# Tuning a nanobody against elongation factor 1-beta, one design at a time

The target was elongation factor 1-beta from Candidatus Pacearchaeota, possibly a single domain of it. Proteins of this family help elongation factor 1-alpha exchange GDP for GTP.

Target sequence: MIIAQLKVMPSSPEDDLTKIESNVTKKLEELEAKLHKNERQPIAFGLNALIFTILWPDKRSLDIVEEEIAKIDNVQSAEIIDARRAVG

The binder was a nanobody, numbered here sequentially along the chain shown rather than by an antibody scheme.

Starting nanobody sequence: QVKLQESGGGLVQPGGSLRLSCASSVPNVKFFITGWYRQAPGKQRELVAGIFNYGQTLYADSVKGRFTISRDDAKNTVFLQMNSLTTEDTAVYYCNALLLEKGYSYNYWGQGTQVTVSS

Here is the predicted structure of the unmutated complex.
């Protein structure tokens, strides 16, 4: 299993962060990712990054996560910023 | 190395105009948003205006209708047109650019340009 952090940048500071978080969570469930937590990180110009910590199978590429989450409304970018193998 | 260079500050009478420029030293860098903050003596730095790479703009309430932000991609430069200036606009104006790269956020600041509005 891989523990990964997905960083999602909204397209505007006026976007509804709760709605974006809900839509991302739903998509992660559809992709069979296990969500451990999400958090908000203030950046600049009133923008917040959304950080999702997920558990993901070793055999599957994380590229599909980035690709599918980036298609969600009001998402500017979605990128894996850390990925490490879980022991055991 | 990304560097931001502001220009166009100076001394102007109330009601006058100035145009600030912020030029990037690296022409191949695509910032997500570029804009200005300002800081008056004894006050906290505040957002003035920003322009996204997709063209949308934002403004502080205190400058709406008087200031216009724009971008010239060919010159790698963002402009702030400041009209109807008042003494309350006196501050050091700092260019700031946010770069999103490989999942990381990078803020770059200019050195600042002084704008002084006095009678």
């Amino acid at each position: 299993m891989i523990i990964a952090q997905l960083k999602v940048m909204p397209s505007s500071p006026e976007d509804d962060l709760t709605k974006i978080e809900s839509n991302v969570t739903k998509k992660l469930e559809e992709l069979e990712a296990k969500l451990h937590k999400n958090e908000r990180q203030p950046i600049a110009f009133g923008l917040n990054a959304l950080i999702f910590t997920i558990l993901w199978p070793d055999k599957r590429s994380l590229d599909i996560v980035e690709e599918e989450i980036a298609k969600i409304d009001n998402v500017q970018s979605a990128e894996i910023i850390d990925a490490r193998r879980a022991v055991g | 190395q990304v560097k931001l260079q502001e220009s166009g500050g100076g001394l102007v009478q109330p009601g006058g105009s100035l145009r600030l420029s912020c030029a990037s030293s690296v022409p191949n860098v695509k910032f997500f948003i570029t804009g200005w903050y300002r800081q008056a003596p004894g006050k906290q730095r505040e957002l003035v205006a920003g322009i996204f790479n997709y063209g949308q703009t934002l403004y502080a309430d205190s400058v709406k209708g008087r200031f216009t932000i724009s971008r010239d991609d060919a010159k790698n430069t963002v402009f702030l047109q400041m009209n109807s200036l008042t003494t309350e606009d006196t501050a050091v104006y700092y260019c700031n650019a946010l770069l999103l790269e490989k999942g990381y956020s990078y803020n770059y600041w200019g050195q600042g340009t002084q704008v002084t509005v006095s009678s």

Every structure and every effect below was computed, not measured: each reported effect rests on how a structure prediction model rated the interface. Whether any of these nanobodies binds in reality is unknown.

The modelled site centered on the target's Phe45, which lay against the binder's Ile33, Tyr37, Leu47 and Asn96. To one side, the binder's Phe32 met the target's Leu47 and Gln76, while CDR2 residues Phe52 and Leu58 rested on Pro13. Tyr54 hydrogen-bonded to the backbone of Ser11. On the other side, CDR3 ran along target strands: Leu98 covered Ile43, Leu100 covered Met9, and Ser105 hydrogen-bonded to Lys7. The backbones of Lys102 and Gly103 bonded to Glu79, and that of Gly103 also to Lys7. Tyr104 reached the backbone of Ile81.

Each design changed the working design, meaning the best one so far.

## 1. Gly103Arg

Against the target, the Gly103Arg variant was predicted to perform worse than the working design, which stayed unchanged. In CDR3, Gly103 had used its backbone to hydrogen-bond with the target's Lys7 and Glu79. The model could not place the arginine variant reliably, so its new contacts are unknown. Arginine's charge might have suited Glu79, but a long side chain where glycine had none probably disturbed the close backbone pairing.

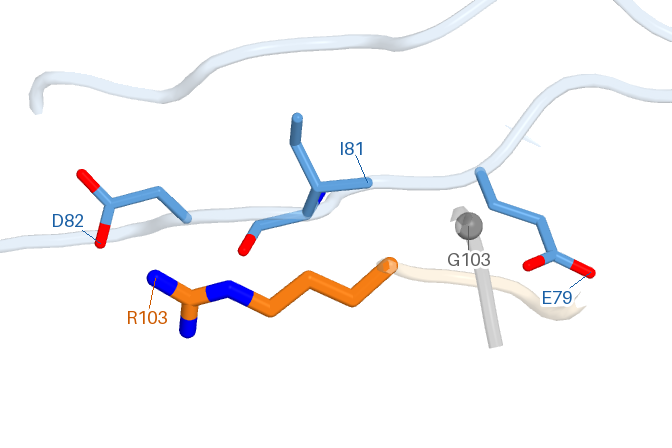
Close-up of Gly103Arg laid onto the earlier design's pose, with the old side chain gray, the new one orange, and target residues Glu79, Ile81 and Asp82 blue. Here and below, any dashes link polar atoms that lie close in one sampled model; the discussion ignores those that don't recur across predictions.

## 2. Phe52Tyr with Tyr104Gly

Here was the call for Phe52Tyr plus Tyr104Gly: predicted binding was down, and neither mutation was kept. Phe52, in CDR2, had rested on the target's Pro13; Tyr104, in CDR3, had hydrogen-bonded to the backbone of Ile81. Glycine has no side chain with which to make that bond, and tyrosine brought a polar hydroxyl to a greasy contact. The variant's pose was uncertain, and the pair alone could not show which mutation mattered.

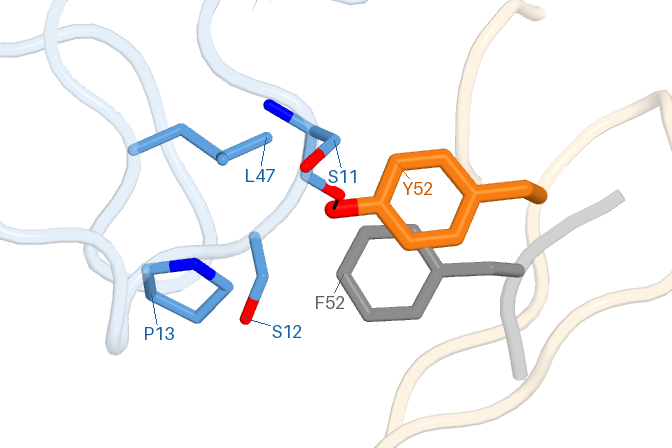
Close-up of Phe52Tyr with target residues Ser11, Ser12, Pro13 and Leu47.

## 3. Leu99Arg with Gly103Arg

Judged against the working design, Leu99Arg plus Gly103Arg was predicted to confer much diminished binding to the target, so the working design stood. Leu99 had made no lasting contact with the target, whereas Gly103 had supplied the backbone bonds to Lys7 and Glu79. No dependable placement emerged for the double mutant. The drop was larger than with Gly103Arg alone, which suggests that Leu99Arg did not help, though the contacts do not explain why.

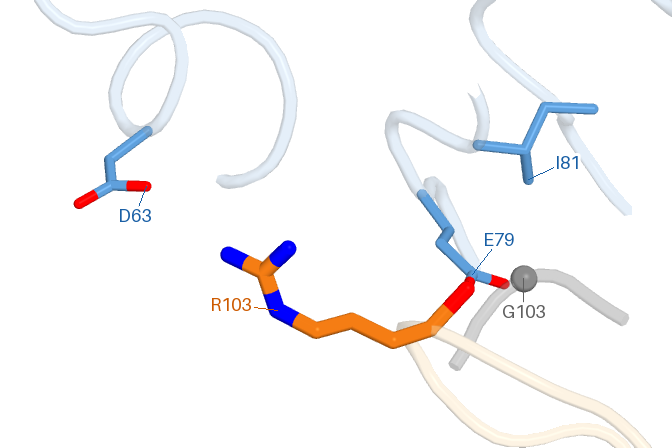
Close-up of Gly103Arg with target residues Asp63, Glu79 and Ile81.

## 4. Lys102Arg with Gly103Arg

Against the target, the Lys102Arg plus Gly103Arg variant was predicted to perform worse than the working design, and both mutations were dropped. Lys102 had bonded to the target's Glu79 through its backbone. Arginine preserved the positive charge there, but the neighboring glycine was again replaced by a bulky residue. With the pose unresolved, the share due to Lys102Arg could not be separated.

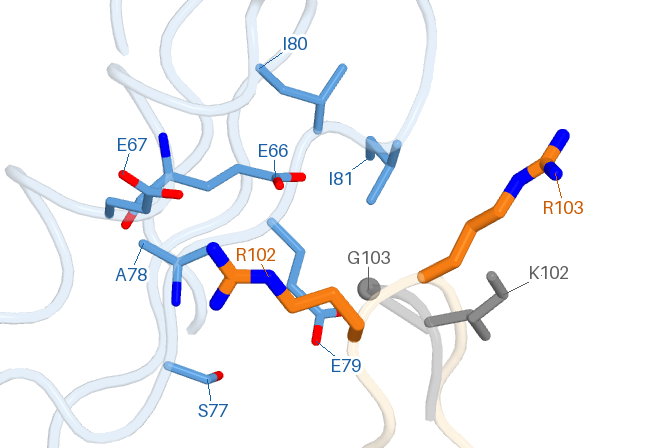
Close-up of Gly103Arg and Lys102Arg laid onto the earlier design's pose, with target residues Glu66, Glu67, Ser77, Ala78, Glu79, Ile80 and Ile81.

## 5. Phe52Tyr

Here was the call for Phe52Tyr on its own: predicted binding was down, and phenylalanine stayed. The two side chains differ by a single hydroxyl, and Phe52 had faced the target's Pro13. The likeliest reason is that the added polar group fitted poorly against this nonpolar surface, although the model gave no trustworthy pose to confirm it. Phe52Tyr was thus enough to lower the prediction without any change at Tyr104.

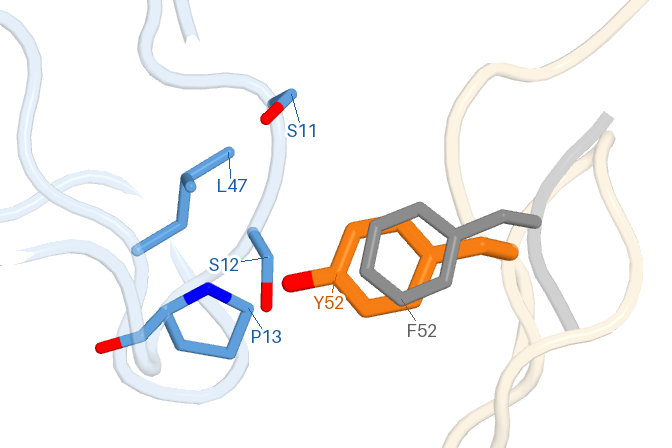
Close-up of Phe52Tyr with target residues Ser11, Ser12, Pro13 and Leu47.

## 6. Leu100Asn

Judged against the working design, Leu100Asn was predicted to confer diminished binding to the target and was not adopted. Leu100, in CDR3, had covered the target's Met9, one nonpolar side chain against another. Asparagine is shorter and polar, so it probably gave up much of that hydrophobic contact. Its own contacts could not be read, because the predicted placement was unreliable.

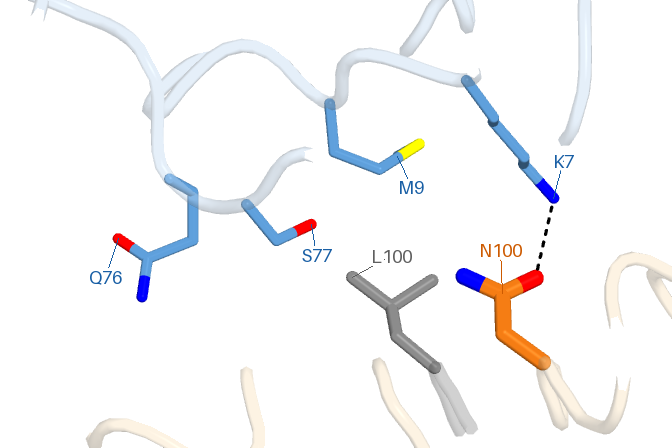
Close-up of Leu100Asn with target residues Lys7, Met9, Gln76 and Ser77.

## 7. Ser105Met

Against the target, the Ser105Met variant was predicted to perform worse than the working design, so serine remained. Ser105, in CDR3, had both hydrogen-bonded to the target's Lys7 and touched Ile43. Methionine could offer grease to Ile43 but has no hydroxyl for Lys7. Losing that polar partner may account for the decline, though the variant's pose was too uncertain to check.

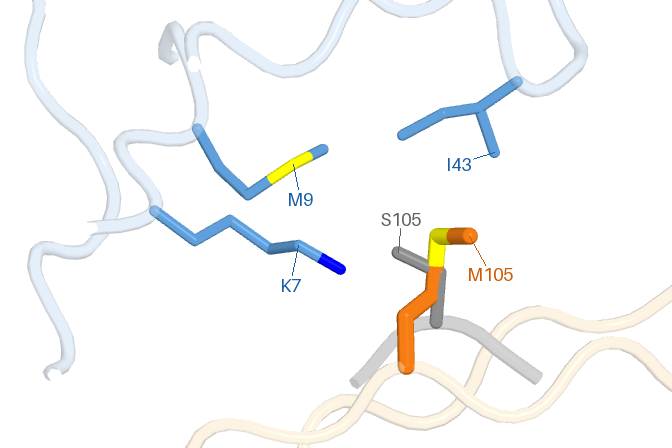
Close-up of Ser105Met with target residues Lys7, Met9 and Ile43.

## 8. Gly50Leu

Here was the call for Gly50Leu: predicted binding was far down, and glycine was retained. Gly50, at the CDR2 edge, had made only slight contact with the target's Phe45. Leucine is hydrophobic, like Phe45, but it is also much larger than glycine. Crowding beside Phe45 is a reasonable inference; the model found no settled pose that would show it.

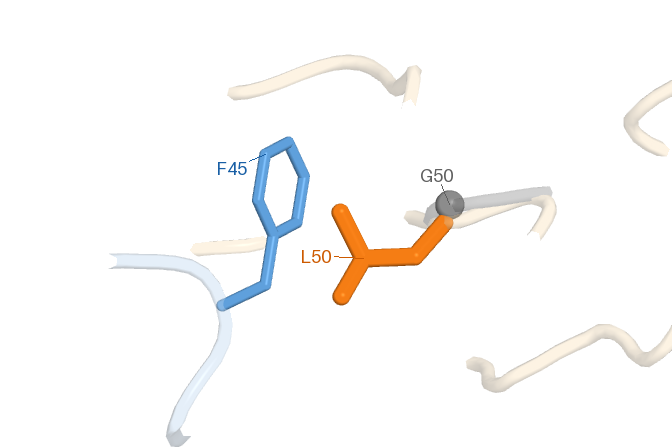
Close-up of Gly50Leu laid onto the earlier design's pose, with target residue Phe45.

## 9. Ile33Val with Ser105Thr

Judged against the working design, Ile33Val plus Ser105Thr was predicted to confer improved binding to the target, and both mutations were carried forward. Val33, in CDR1, still lay against the target's Phe45 with a slightly smaller side chain. Thr105 kept the hydrogen bond to Lys7 but lost the contact with Ile43. Elsewhere, Phe52 gained contact with Leu47, Tyr54 with Ser11 and Leu98 with Ala44, while Tyr104 lost its bond to Ile81. Both replacements were conservative, and the gain could not be assigned to either one.

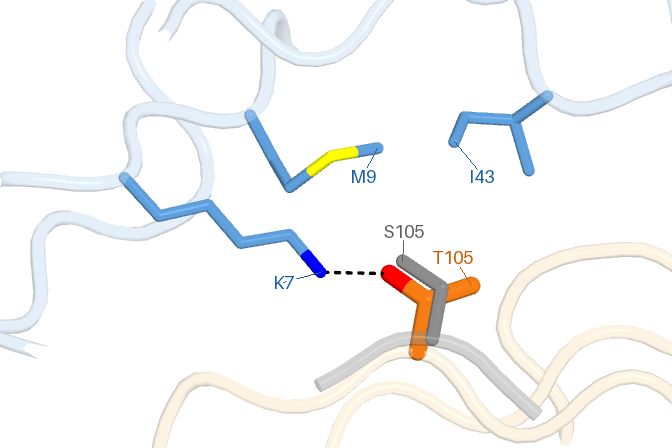
Close-up of Ser105Thr with target residues Lys7, Met9 and Ile43.

## 10. Val33Ile with Tyr104Gln

Against the target, the Val33Ile plus Tyr104Gln variant was predicted to perform worse than the working design, which kept Val33 and Tyr104. Ile33 restored the original residue and still met the target's Phe45. Gln104, like Tyr104 before it, made only marginal contact, now near Lys7 and Glu79. Tyr54 lost its packing against Ser11. The contacts at the two mutated positions changed too little to explain the decline or divide it between them.

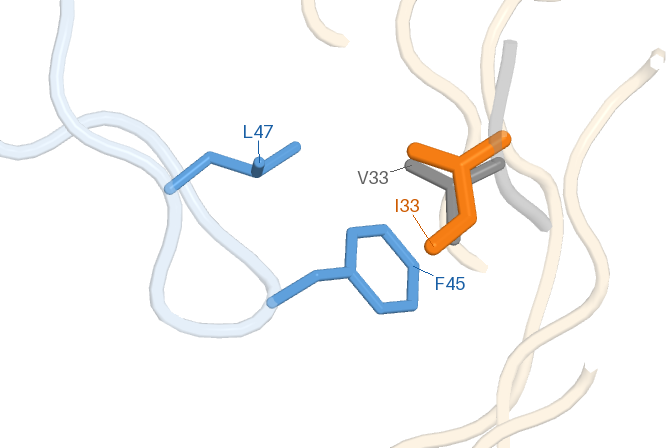
Close-up of Val33Ile with target residues Phe45 and Leu47.

## 11. Gly103Arg

Here was the call for Gly103Arg, now in the improved background: predicted binding was down again, and Gly103 stayed. This time the pose could be read. The backbone bond from position 103 to the target's Glu79 was gone, and Arg103 made only faint contact with that residue, despite the opposite charges. Tyr54 also lost its packing on Ser11. The likely lesson was that the backbone bond was worth more than the added charge.

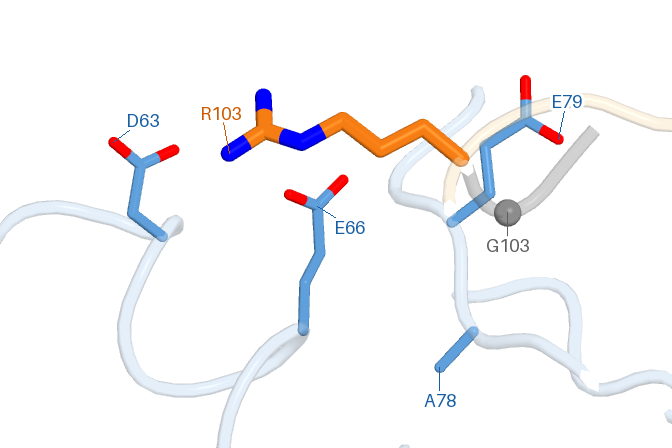
Close-up of Gly103Arg with the old binder laid onto the new pose, and target residues Asp63, Glu66, Ala78 and Glu79.

## 12. Tyr54Met with Gly103Tyr

Judged against the working design, Tyr54Met plus Gly103Tyr was predicted to confer diminished binding to the target, and neither was kept. Tyr54, in CDR2, had hydrogen-bonded to the backbone of the target's Ser11 and rested against it. Met54, unable to make that side-chain bond, only grazed Gln76. Tyr103 found Ile81 but lost the backbone bond to Glu79, and Phe32 let go of Ser11. Two polar links had vanished together, so the blame could not be divided.

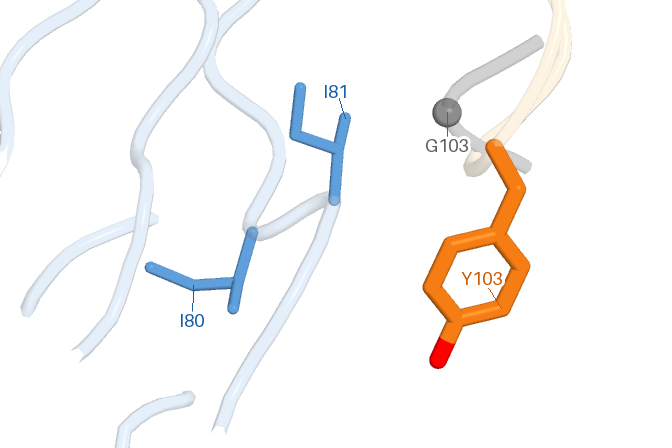
Close-up of Gly103Tyr with the old binder laid onto the new pose, and target residues Ile80 and Ile81.

## 13. Val33Ala with Phe52Leu

Against the target, the Val33Ala plus Phe52Leu variant was predicted to perform worse than the working design, so Val33 and Phe52 remained. Ala33 still touched the target's Phe45, though with less hydrophobic surface. Leu52 lost the ring that had covered Pro13 and Leu47, keeping only weak contact with Ser11 and Pro13. New contacts, from Tyr54 to Gln76 and from Gln56 to Ser12, did not make up the difference. Reduced nonpolar cover was the probable cause, its split between the two unknown.

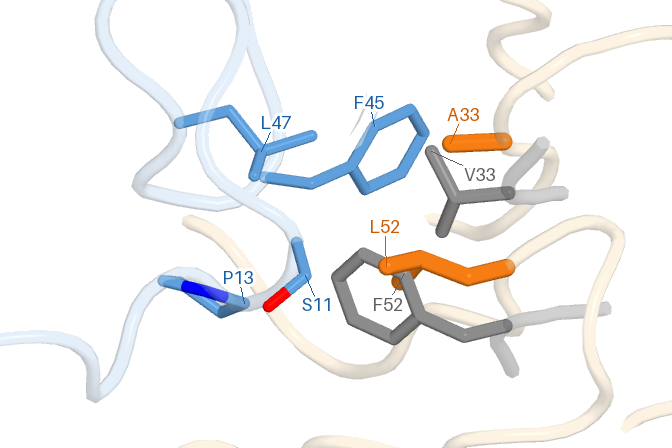
Close-up of Phe52Leu and Val33Ala with target residues Ser11, Pro13, Phe45 and Leu47.

## 14. Asn96Arg

Here was the call for Asn96Arg: predicted binding was up, and Arg96 joined the working design. Asn96, in CDR3, had lain against the target's Phe45. Arg96 kept that contact and extended to Ala44. Gln56 also gained a hydrogen bond to Ser12, while Leu98 lost contact with Phe45. Because this mutation stood alone, the predicted gain belonged to it, plausibly through the longer side chain's wider reach.

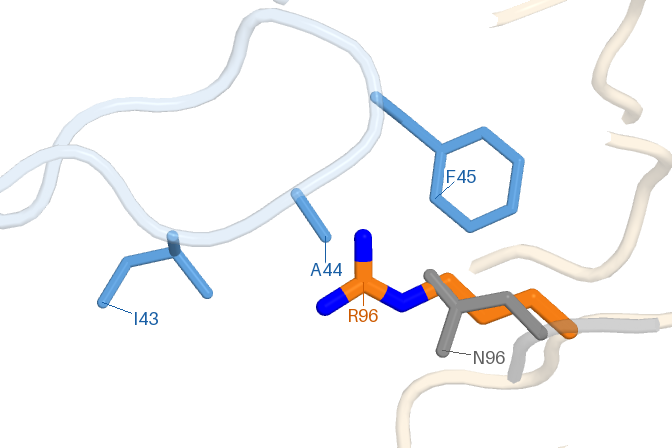
Close-up of Asn96Arg with target residues Ile43, Ala44 and Phe45.

## 15. Gly50Asp with Gly103Thr

Judged against the working design, Gly50Asp plus Gly103Thr was predicted to confer much diminished binding to the target, and both glycines were retained. Gly50 had sat lightly near the target's Phe45, where aspartate would bring a negative charge to an aromatic, nonpolar neighbor. Gly103 had again been bonding through its backbone to Lys7 and Glu79. With no reliable pose for the variant, the two effects stayed entangled.

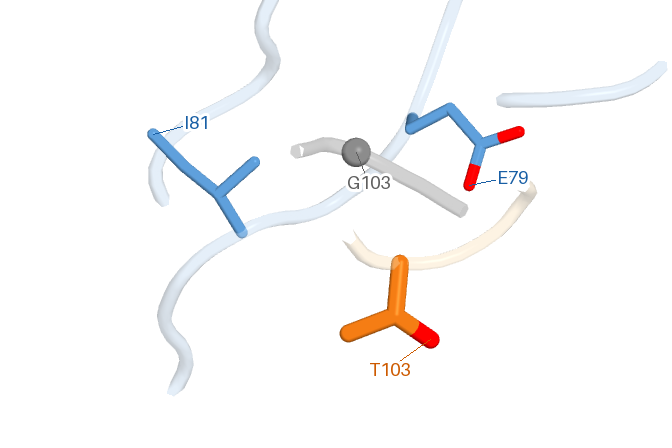
Close-up of Gly103Thr laid onto the earlier design's pose, with target residues Glu79 and Ile81.

## 16. Gly35Arg with Leu58Val

Against the target, the Gly35Arg plus Leu58Val variant was predicted to perform far worse than the working design, and neither was kept. Gly35, in CDR1, had only brushed the target's Phe45. Arg35 formed salt bridges with Glu66 and Glu79 and bonded to the backbone of Ile80, but the nanobody had shifted to a different pose. Val58 now met Asp63 instead of Pro13. The new charge pairs evidently did not compensate for the displaced interface.

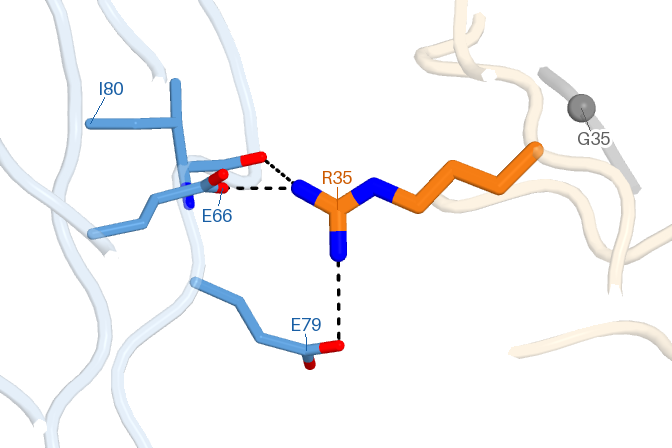
Close-up of Gly35Arg with the old binder laid onto the new pose, and target residues Glu66, Glu79 and Ile80.

## 17. Phe32Ala with Asn107Val

Here was the call for Phe32Ala plus Asn107Val: predicted binding was far down, and both original residues stayed. Phe32, in CDR1, had covered the target's Ser11, Leu47 and Gln76; Ala32 held on to none of them. Position 107 made only slight contact before and after, moving from Ala44 to Ile43. Loss of the aromatic side chain was the more visible change, though the pairing left some doubt.

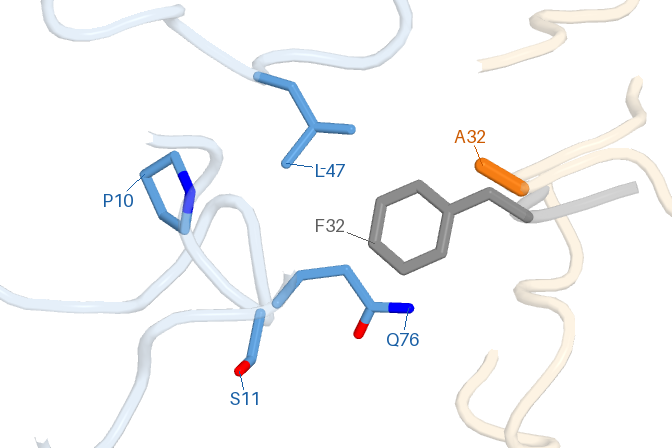
Close-up of Phe32Ala with target residues Pro10, Ser11, Leu47 and Gln76.

## 18. Phe32Ile with Tyr104Val

Judged against the working design, Phe32Ile plus Tyr104Val was predicted to confer diminished binding to the target, leaving Phe32 and Tyr104 in place. Ile32 was hydrophobic but not aromatic, and it kept only the contact with Gln76. Val104, like Tyr104, lay at the fringe near Lys7. Tyr54 lost its bond to the backbone of Ser11, and Leu58 came away from Pro13. The smaller reach of Ile32 probably contributed, but Tyr104Val was not tested separately.

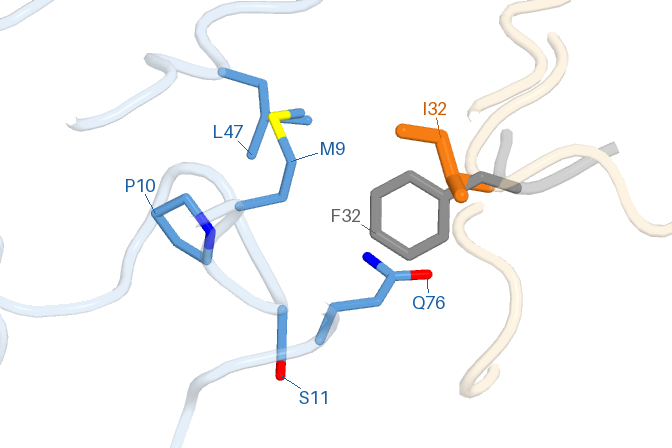
Close-up of Phe32Ile with target residues Met9, Pro10, Ser11, Leu47 and Gln76.

## 19. Gln56Leu with Tyr104Gly

Against the target, the Gln56Leu plus Tyr104Gly variant was predicted to perform better than the working design, and both mutations were adopted. Gln56, in CDR2, had hydrogen-bonded to the target's Ser12; Leu56 gave that up for light contact with Ser12 and Glu14. Gly104 exchanged a faint touch on Lys7 for one on Glu79. These local contacts do not explain the gain, and it could not be credited to either mutation.

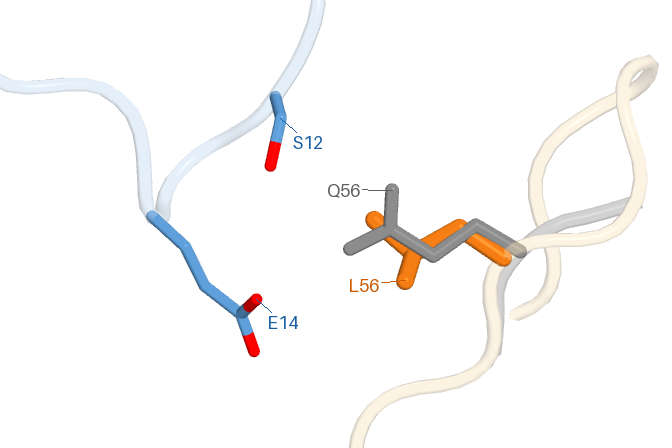
Close-up of Gln56Leu with target residues Ser12 and Glu14.

## The final design and what this target wants

This last design was the overall best, predicted to be far better than the starting nanobody. It carried Ile33Val, Gln56Leu, Asn96Arg, Tyr104Gly and Ser105Thr.

Final nanobody sequence: QVKLQESGGGLVQPGGSLRLSCASSVPNVKFFVTGWYRQAPGKQRELVAGIFNYGLTLYADSVKGRFTISRDDAKNTVFLQMNSLTTEDTAVYYCRALLLEKGGTYNYWGQGTQVTVSS

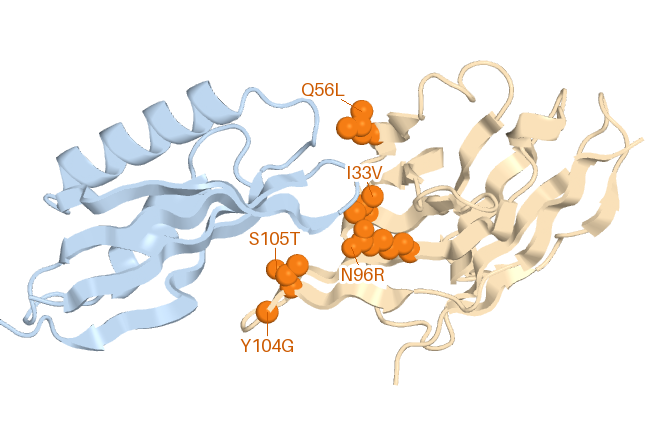
The whole final complex, with the target pale blue, the binder pale orange, and the side chains that differ from the start shown as orange spheres.

The predictions favored a hydrophobic binder surface around the target's Phe45, Leu47 and Pro13. Phe52 was the clearest case: tyrosine lowered the prediction by itself, and leucine did no better in a pair. Phe32 also appeared to need its aromatic ring, although alanine and isoleucine were each tested beside another mutation. At position 33, valine appeared in the better designs, but never in isolation. Leu100 was best left nonpolar over Met9.

Polar groups were favored where they had a partner. At position 105, serine and threonine both reached Lys7, and methionine fared worse. Tyr54 bonded to the backbone of Ser11; its only replacement, methionine, was tested alongside a harmful kind of change at Gly103. Arg96 had the best-isolated gain, and in the final model it bonded to the backbone of Ile43 while covering Ala44 and Phe45. Lys102 ended in a salt bridge with Glu66.

Gly103 was best left alone. Arginine failed there in both backgrounds, and tyrosine and threonine appeared only in weaker pairs, which fits a position that works through its backbone. The predictions also advised against bulk at Gly50 and, less certainly, against charge at Gly50 or Gly35. Position 104 tolerated glycine in the final pair, so a large side chain was not required there. Leu56 came with that same gain, and its separate value remained open.